# A minibinder for sigma-24, mutation by mutation

A tyrosine stands on a helix of the target, among acidic and hydrophobic neighbours, offering a ring to pack against and a hydroxyl for hydrogen bonding. The target is RNA polymerase subunit sigma-24 from Bacillota, and the binder is a helical protein of 69 residues. Nothing here has been made or tested: structures and binding effects alike are predictions.

Target sequence: MGIFGTKGVDKKTYVALVTEYKSTMYRLAFGYLGDADKALEAVDEAVYLGYVHRKELREPVFFKTWLTRILINECYRLLRMGKREVIMEALPEQGQSFPEGTLSLKMAIQGLSEDLRKVIVLRYFGGYTIADTAALLGIPEGTVATRTRKALRLLRVELSDQEGGEQYDRG

Starting binder: MSPFALFSSSPDVEELLERAQERYEKRFEETKEEYDLDDEDKDDFLEIVLEIYKGFESFDPEDFFKFFR

A model of the two together, with the target as the first chain:
Amino acid sequence: MGIFGTKGVDKKTYVALVTEYKSTMYRLAFGYLGDADKALEAVDEAVYLGYVHRKELREPVFFKTWLTRILINECYRLLRMGKREVIMEALPEQGQSFPEGTLSLKMAIQGLSEDLRKVIVLRYFGGYTIADTAALLGIPEGTVATRTRKALRLLRVELSDQEGGEQYDRG
Amino acid sequence: MSPFALFSSSPDVEELLERAQERYEKRFEETKEEYDLDDEDKDDFLEIVLEIYKGFESFDPEDFFKFFR
């Protein structure tokens, strides 16, 4: 009989888990949405839904996967409600002397399909392995691997087009 | 320009907190019957929001880009 196995996650434990994970949540949401305000809204909503459903989480060890699924669903909902994938709205207003590669990468990620973006953001913004990404999204590991390769290929093409002919040095 | 100058806009955090509180109160009113919530749950939400925003740091675009460098 475990003391924690039958109660779900109480408020104090929930707050501690969210506090530990919040930076990753914002990074993930920003990767999906490309907008700091929308990312904060998605995180706030996911934390709310996680709180009201916290009794359903039997083991704290599953907290990150569980809450991240809620977060991704909220990011996807916000994208559908917008009906536009406006890369221009993701442009940082603090773009003083950004390296051109940084701005181009954000725009290229925002141009990916939802399926590719979900995988690439989890893998590289969230640090998830192929296996963990597969479990989180409910898809086969082979599908994650294939989508990762396709997303990286598309991103490389977009970034190479921005660099023009400078990439080869004529040499 | 120094990174410290970028963090000199402390009032933005207070506005973010107020917006978050408004969202949670609206969500509470919309969902309290479905989830069987009471006023203690409402106060708990607001306390959680305060704790989350207490250590908030804005997203750094350079962290975003480092995966491709």

That tyrosine is the target's Y48. The binder's second and third helices meet the surface around it, while its fourth brings phenylalanines to a hydrophobic patch near the target's F125. Every mutation is in the binder, and each round is compared with the current lead, initially the starting design.

## Round 1: L37F/D41W/D63K/F68W

Problem: If L37F/D41W/D63K/F68W were made, would binding suffer?

Solution: Yes, predicted binding suffers, and the lead stays. In the lead, binder L37 rests on target V52, D41 hydrogen-bonds to target Y51, D63 grazes target R27, and F68 lies against target L155. The variant has no reliable pose. Larger rings may crowd the interface, and lysine may repel the arginine, but we cannot separate these effects.

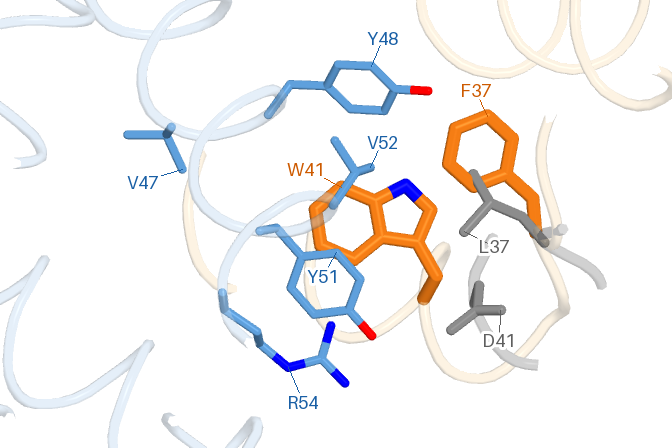
D41W and L37F laid onto the earlier pose near target Y48, Y51 and V52, with old side chains gray, new ones orange and target residues blue. Dashes in these pictures mark polar contacts in a single prediction; only those that persist from model to model count as bonds in the text.

## Round 2: T31E/V49L/E51R/F59Y

Problem: Is T31E/V49L/E51R/F59Y likely to gain or lose affinity?

Solution: It is predicted to gain, and becomes the current lead. Binder E31 keeps threonine's hydrogen bond to target Y48. On the third helix, two previously idle positions engage: L49 reaches target D44, while R51 touches target V15, hydrogen-bonds to T19 and bonds through its backbone to K22. In the following loop, Y59 adds target F125 to its existing partners, R27 and F30.

Elsewhere, binder Y24 gains hydrogen bonds to target E45 and binder F28 meets target Y48, though binder R19 loses its salt bridge to target D37. Broader contact plausibly helps, but no single mutation earns the credit.

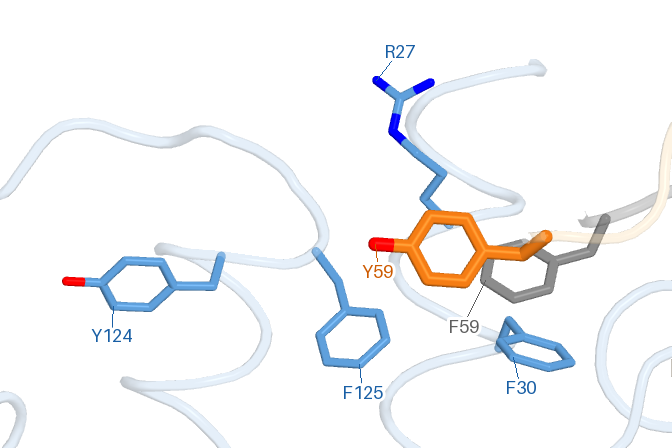
F59Y beside target R27, F30, Y124 and F125.

## Round 3: R23N/L37W/F45W

Problem: Does R23N/L37W/F45W bind more strongly than the current lead?

Solution: No, predicted binding weakens sharply, and we discard it. No dependable pose emerges. Asparagine lacks the charge behind binder R23's salt bridge to target D44. Tryptophan may be too bulky where L37 meets target V52, or where F45 nestles among target V47, Y48 and Y51.

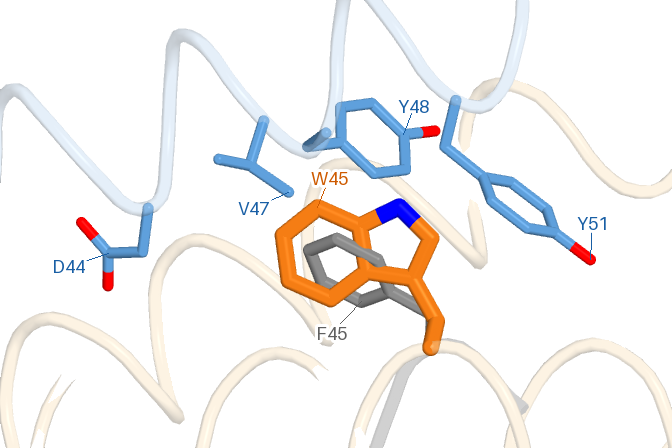
F45W laid onto the earlier pose near target D44, V47, Y48 and Y51.

## Round 4: Y53H

Problem: What happens to affinity when Y53H is introduced?

Solution: Predicted affinity rises, and Y53H joins the lead. On the third helix, tyrosine packs against target L40 and D44 and hydrogen-bonds to D44. Histidine keeps the L40 contact and the hydrogen bond. This lone mutation owns the gain, yet no new contact explains it. Perhaps a smaller polar ring fits better beside the carboxylate.

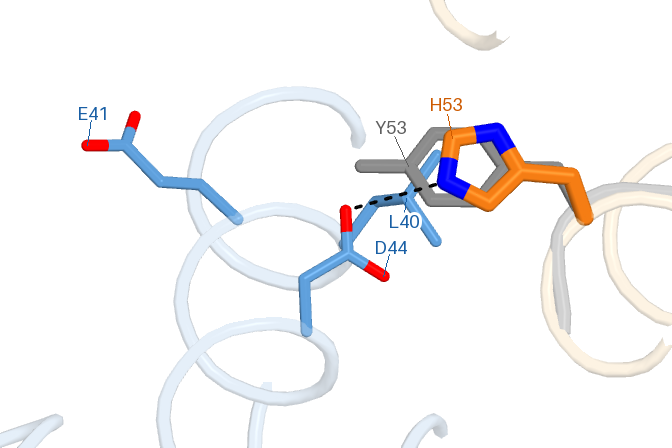
Y53H beside target L40, E41 and D44.

## Round 5: F68M

Problem: If F68M were made, would binding suffer?

Solution: No, it is predicted to hold steady, and the lead keeps F68. On the fourth helix, phenylalanine lies against target L105, F125 and L155, whereas methionine only brushes L155. That packing apparently contributes little.

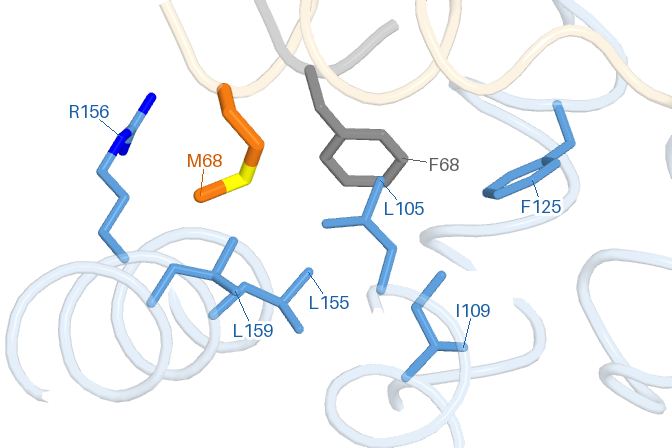
F68M near target L105, F125 and L155.

## Round 6: I48L/F67A/F68M

Problem: Should we expect I48L/F67A/F68M to gain or lose affinity?

Solution: Neither; predicted affinity holds, and the lead stands. Binder L48 keeps target Y14 and V15, trading Y51 for V18 and V47. Binder position 67 leaves target R27, position 68 leaves its hydrophobic patch, and binder R51 loses its contacts with target V15 and K22. The rings at the binder's end seem dispensable.

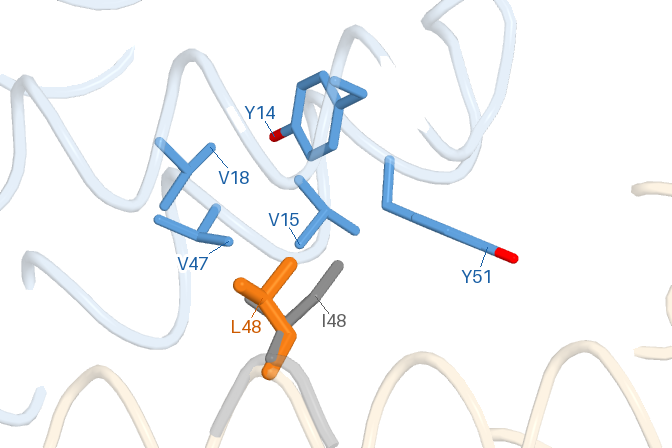
I48L among target Y14, V15, V18, V47 and Y51.

## Round 7: I48L

Problem: Does I48L alone bring stronger binding?

Solution: No; modelled binding matches the lead, which keeps isoleucine. This third-helix position again swaps target Y51 for V18 and V47, and binder R51 loses its backbone bond to target K22. The hydrophobic patch appears to accept either isomer.

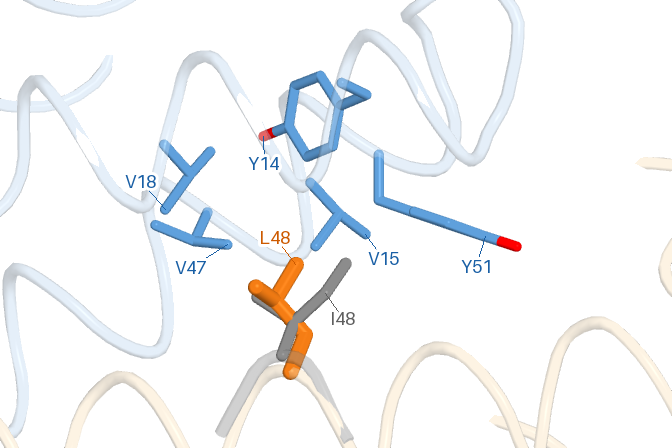
I48L with target Y14, V15, V18, V47 and Y51.

## Round 8: A5K

Problem: What does A5K do to affinity?

Solution: Predicted affinity holds, so A5 stays. Neither residue makes lasting target contact from the first helix, so the added charge probably has nothing to act on. Binder F68 picks up target Y124, without evident benefit.

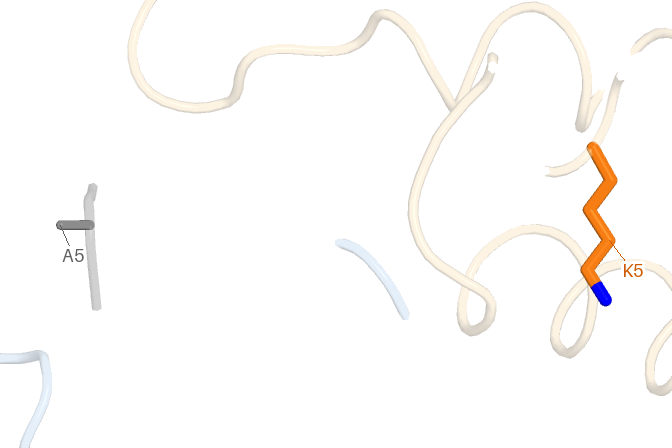
A5K, with the old binder laid onto the new pose and no target residue close enough to draw.

## Round 9: R23L/F28V/D36E/F64L

Problem: Would binding suffer with R23L/F28V/D36E/F64L?

Solution: Yes, severely in the prediction, and the lead is retained. In the lead, binder R23 pairs with target E41, F28 lies against target Y48 and Y51, and F64 meets target R27, F30 and F125. Loop residue D36 has no steady partner. The variant finds no convincing pose, perhaps because it gives up a charge and two rings at once.

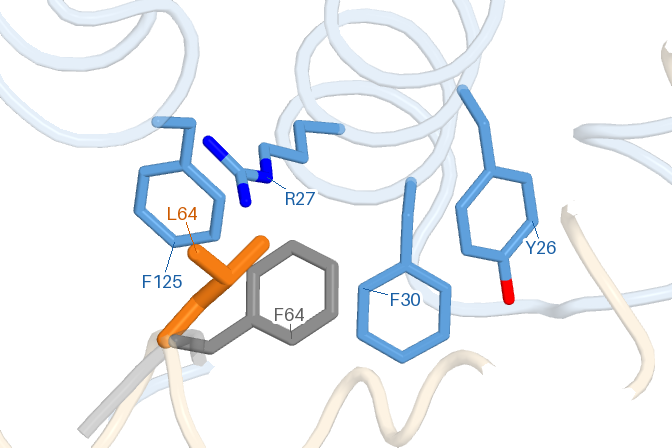
F64L near target Y26, R27, F30 and F125.

## Round 10: F7I/Y24W/E31D/Y35N

Problem: Is F7I/Y24W/E31D/Y35N likely to gain or lose affinity?

Solution: It is predicted to lose heavily, and is dropped. Binder Y24 packs on target D44 and Y48 and hydrogen-bonds to the side chain and backbone of E45. Tryptophan, lacking the hydroxyl, keeps only Y48. Binder N35 retains target V52 but loses H53, and binder F28 leaves target Y48. Binder D31 still bonds to that tyrosine and now packs against it, while position 7 stays out of contact. The second helix's thinner grip is a plausible cause.

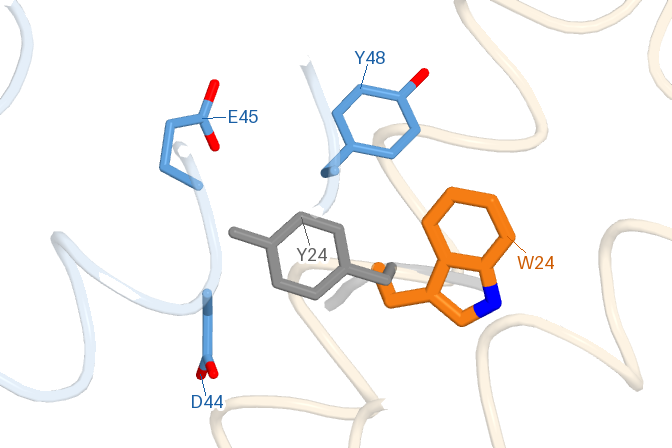
Y24W beside target D44, E45 and Y48.

## Round 11: F28I/D44E/R69N

Problem: Does F28I/D44E/R69N bring stronger binding?

Solution: Yes, stronger binding is predicted, and this becomes the current lead. On the second helix, I28 keeps target Y48 but releases Y51. On the third, E44 exchanges aspartate's salt bridge to target K11 for packing on V15. Terminal position 69 has no steady partner either way. These contacts do not clearly explain the gain, which belongs to the set.

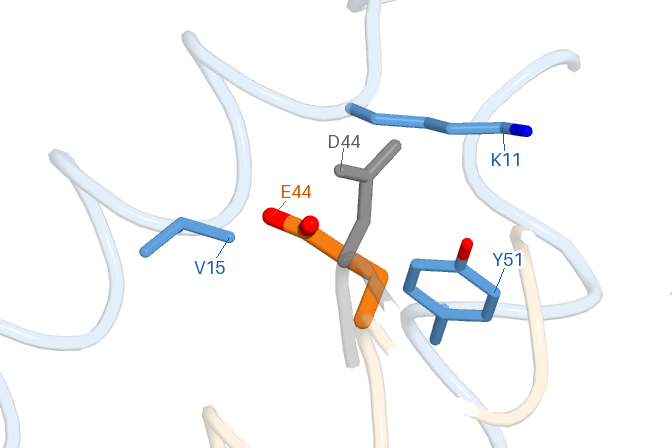
D44E near target K11, V15 and Y51.

## Round 12: I28Y/E44D/R51Y

Problem: What happens to affinity with I28Y/E44D/R51Y?

Solution: Predicted affinity falls steeply, and the lead stays. Binder Y28 loses target Y48, D44 returns from target V15 to K11, and Y51 keeps target V15 and K22 but loses the T19 hydrogen bond. Binder Y24 also gives up its bond to target E45's side chain, and binder Y59 leaves target R27. Salt bridges gained by binder D44, and by binder R23 with target D44, evidently do not compensate.

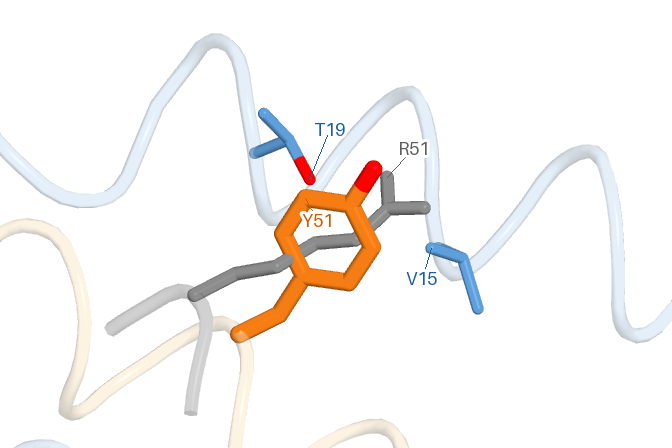
R51Y beside target V15 and T19.

## Round 13: E31D

Problem: If E31D were made alone, would binding suffer?

Solution: No, it is computed to hold steady, and E31 remains. Either carboxylate hydrogen-bonds to target Y48. This suggests that the loss in round 10 comes from the accompanying mutations.

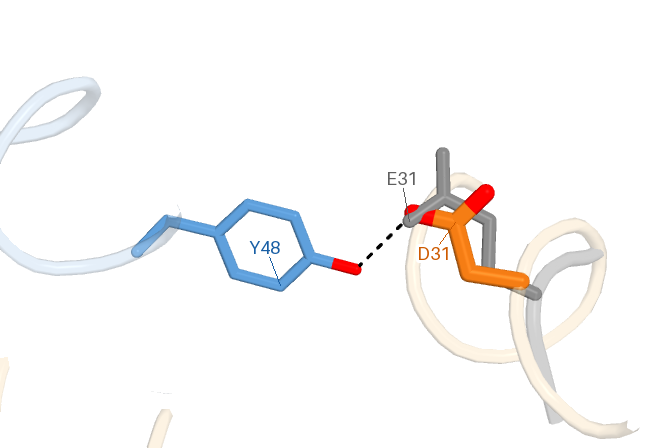
E31D beside target Y48.

## Round 14: F68M

Problem: In the current lead, is F68M likely to gain or lose affinity?

Solution: Neither, by prediction, so F68 stays. Methionine keeps target L155 and trades L152 for L105 and L159, as a flexible chain among leucines can. Binder E40 loses its salt bridge to target K11, while binder E44 and L16 pick up target K11 and D37, respectively. Again, position 68 looks tolerant.

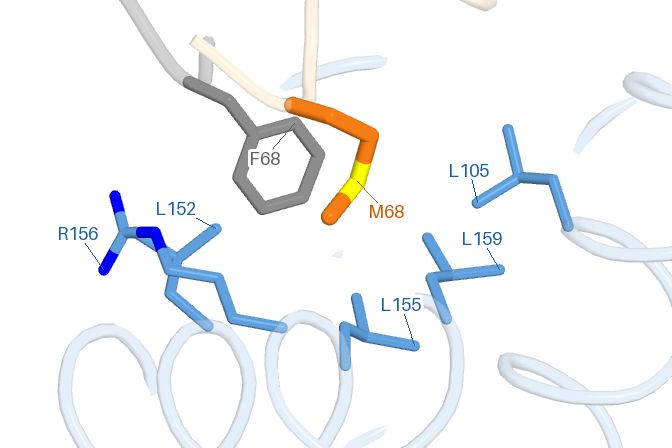
F68M among target L105, L152, L155 and L159.

## Round 15: R51E

Problem: Does R51E bring stronger binding?

Solution: No; predicted binding matches the lead, which keeps arginine. Glutamate gives up target V15 and T19 but retains the backbone bond to K22 and adds a salt bridge to it. Nearby, binder E44 meets target K11 as binder E40 loses it, and binder I48 leaves target Y14. Either charge seems to find a partner, so E51R may not be what drives round 2.

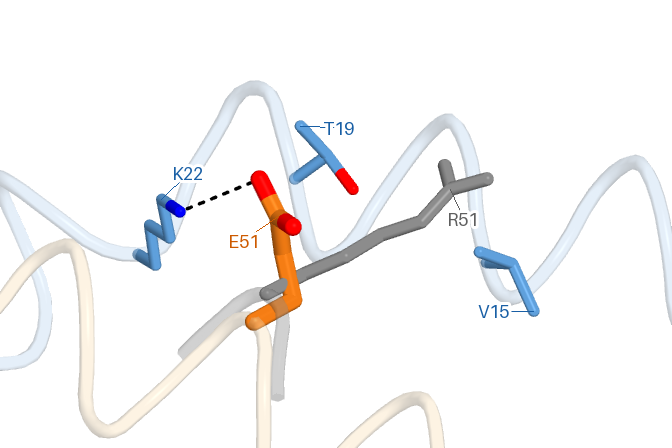
R51E near target V15, T19 and K22.

## Round 16: F7L/E40M/I48V

Problem: What happens to affinity when F7L/E40M/I48V is introduced?

Solution: Predicted affinity plunges, and we keep the lead. No trustworthy pose results. Methionine cannot form binder E40's salt bridge to target K11, although rounds 14 and 15 lose that bridge harmlessly. Valine may underfill the space by target Y14, V15 and Y51. Binder F7 has no steady target contact but could support the fold. The cause remains unresolved.

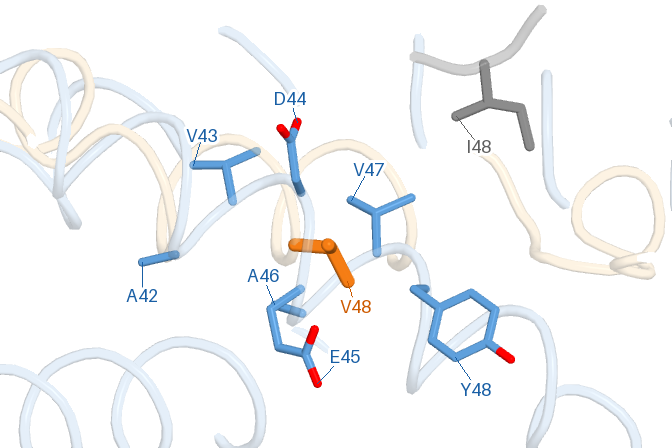
I48V laid onto the earlier pose near target V43, D44, V47 and Y48.

## Round 17: L6G/I48L/F68M

Problem: Would binding suffer with L6G/I48L/F68M?

Solution: No, it is expected to hold steady, and the lead is unchanged. Binder position 6 stays out of contact, L48 again trades target Y51 for V18 and V47, and M68 moves from target L152 and L155 to L105 and L159. Binder E44 gains a hydrogen bond to target Y51 as binder R51 loses its bond to target K22. The exchanges appear to balance.

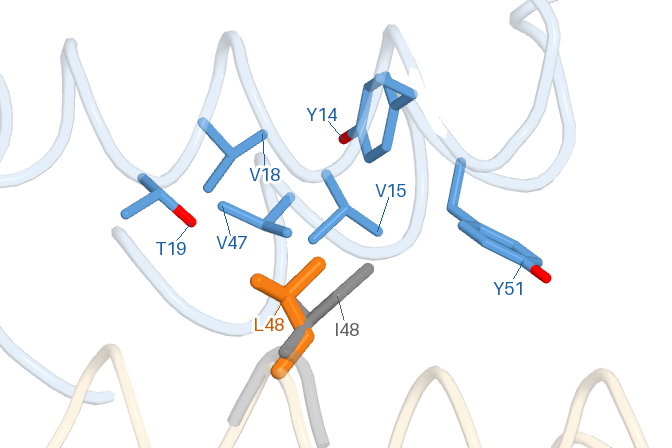
I48L among target Y14, V15, V18, V47 and Y51.

## What this target wants

The best design is the lead from round 11, carrying F28I/T31E/D44E/V49L/E51R/Y53H/F59Y/R69N. It is predicted to bind far better than the start, with a confidently modelled interface.

Final binder: MSPFALFSSSPDVEELLERAQERYEKRIEEEKEEYDLDDEDKDEFLEILLRIHKGFESYDPEDFFKFFN

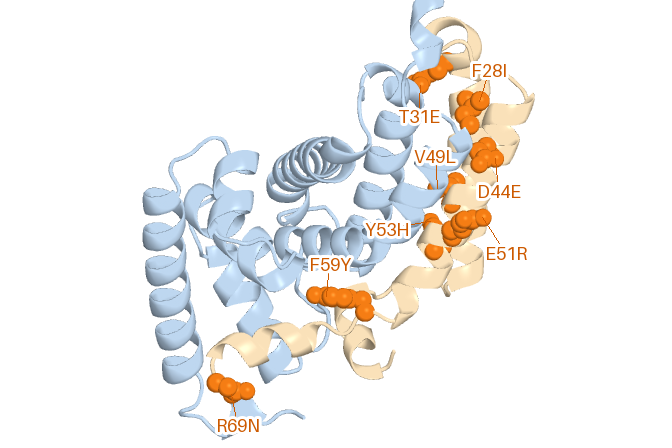
The final complex, with the target pale blue, the binder pale orange and side chains that differ from the start as orange spheres.

The predictions favor surrounding target Y48 with binder Y24, R27, I28 and F45, plus a hydrogen-bonding partner at 31, where either acid serves. Binder Y24 and R27 also supply a hydroxyl and a positive charge for target E45, while binder Y35 and L37 cover target V52.

Along the third helix, they favor acids at binder 40 and 41 near target K11, glutamate at 44, and isoleucine or leucine at 48 against target Y14 and V15. Binder 51 takes arginine or glutamate, and I52 and F56 provide hydrophobic packing around target Y26. Histidine at 53, beside target L40 and D44, is the only gain traced to a single mutation. Binder 67 and 68 appear to need no ring.

The predictions disfavor sets that put large rings at binder 37, 41 or 45, remove the charge at 23, replace Y24 and Y35, put tyrosine at 28 and 51, or shrink 48 to valine. Each warning comes from combined mutations, so none convicts one residue alone.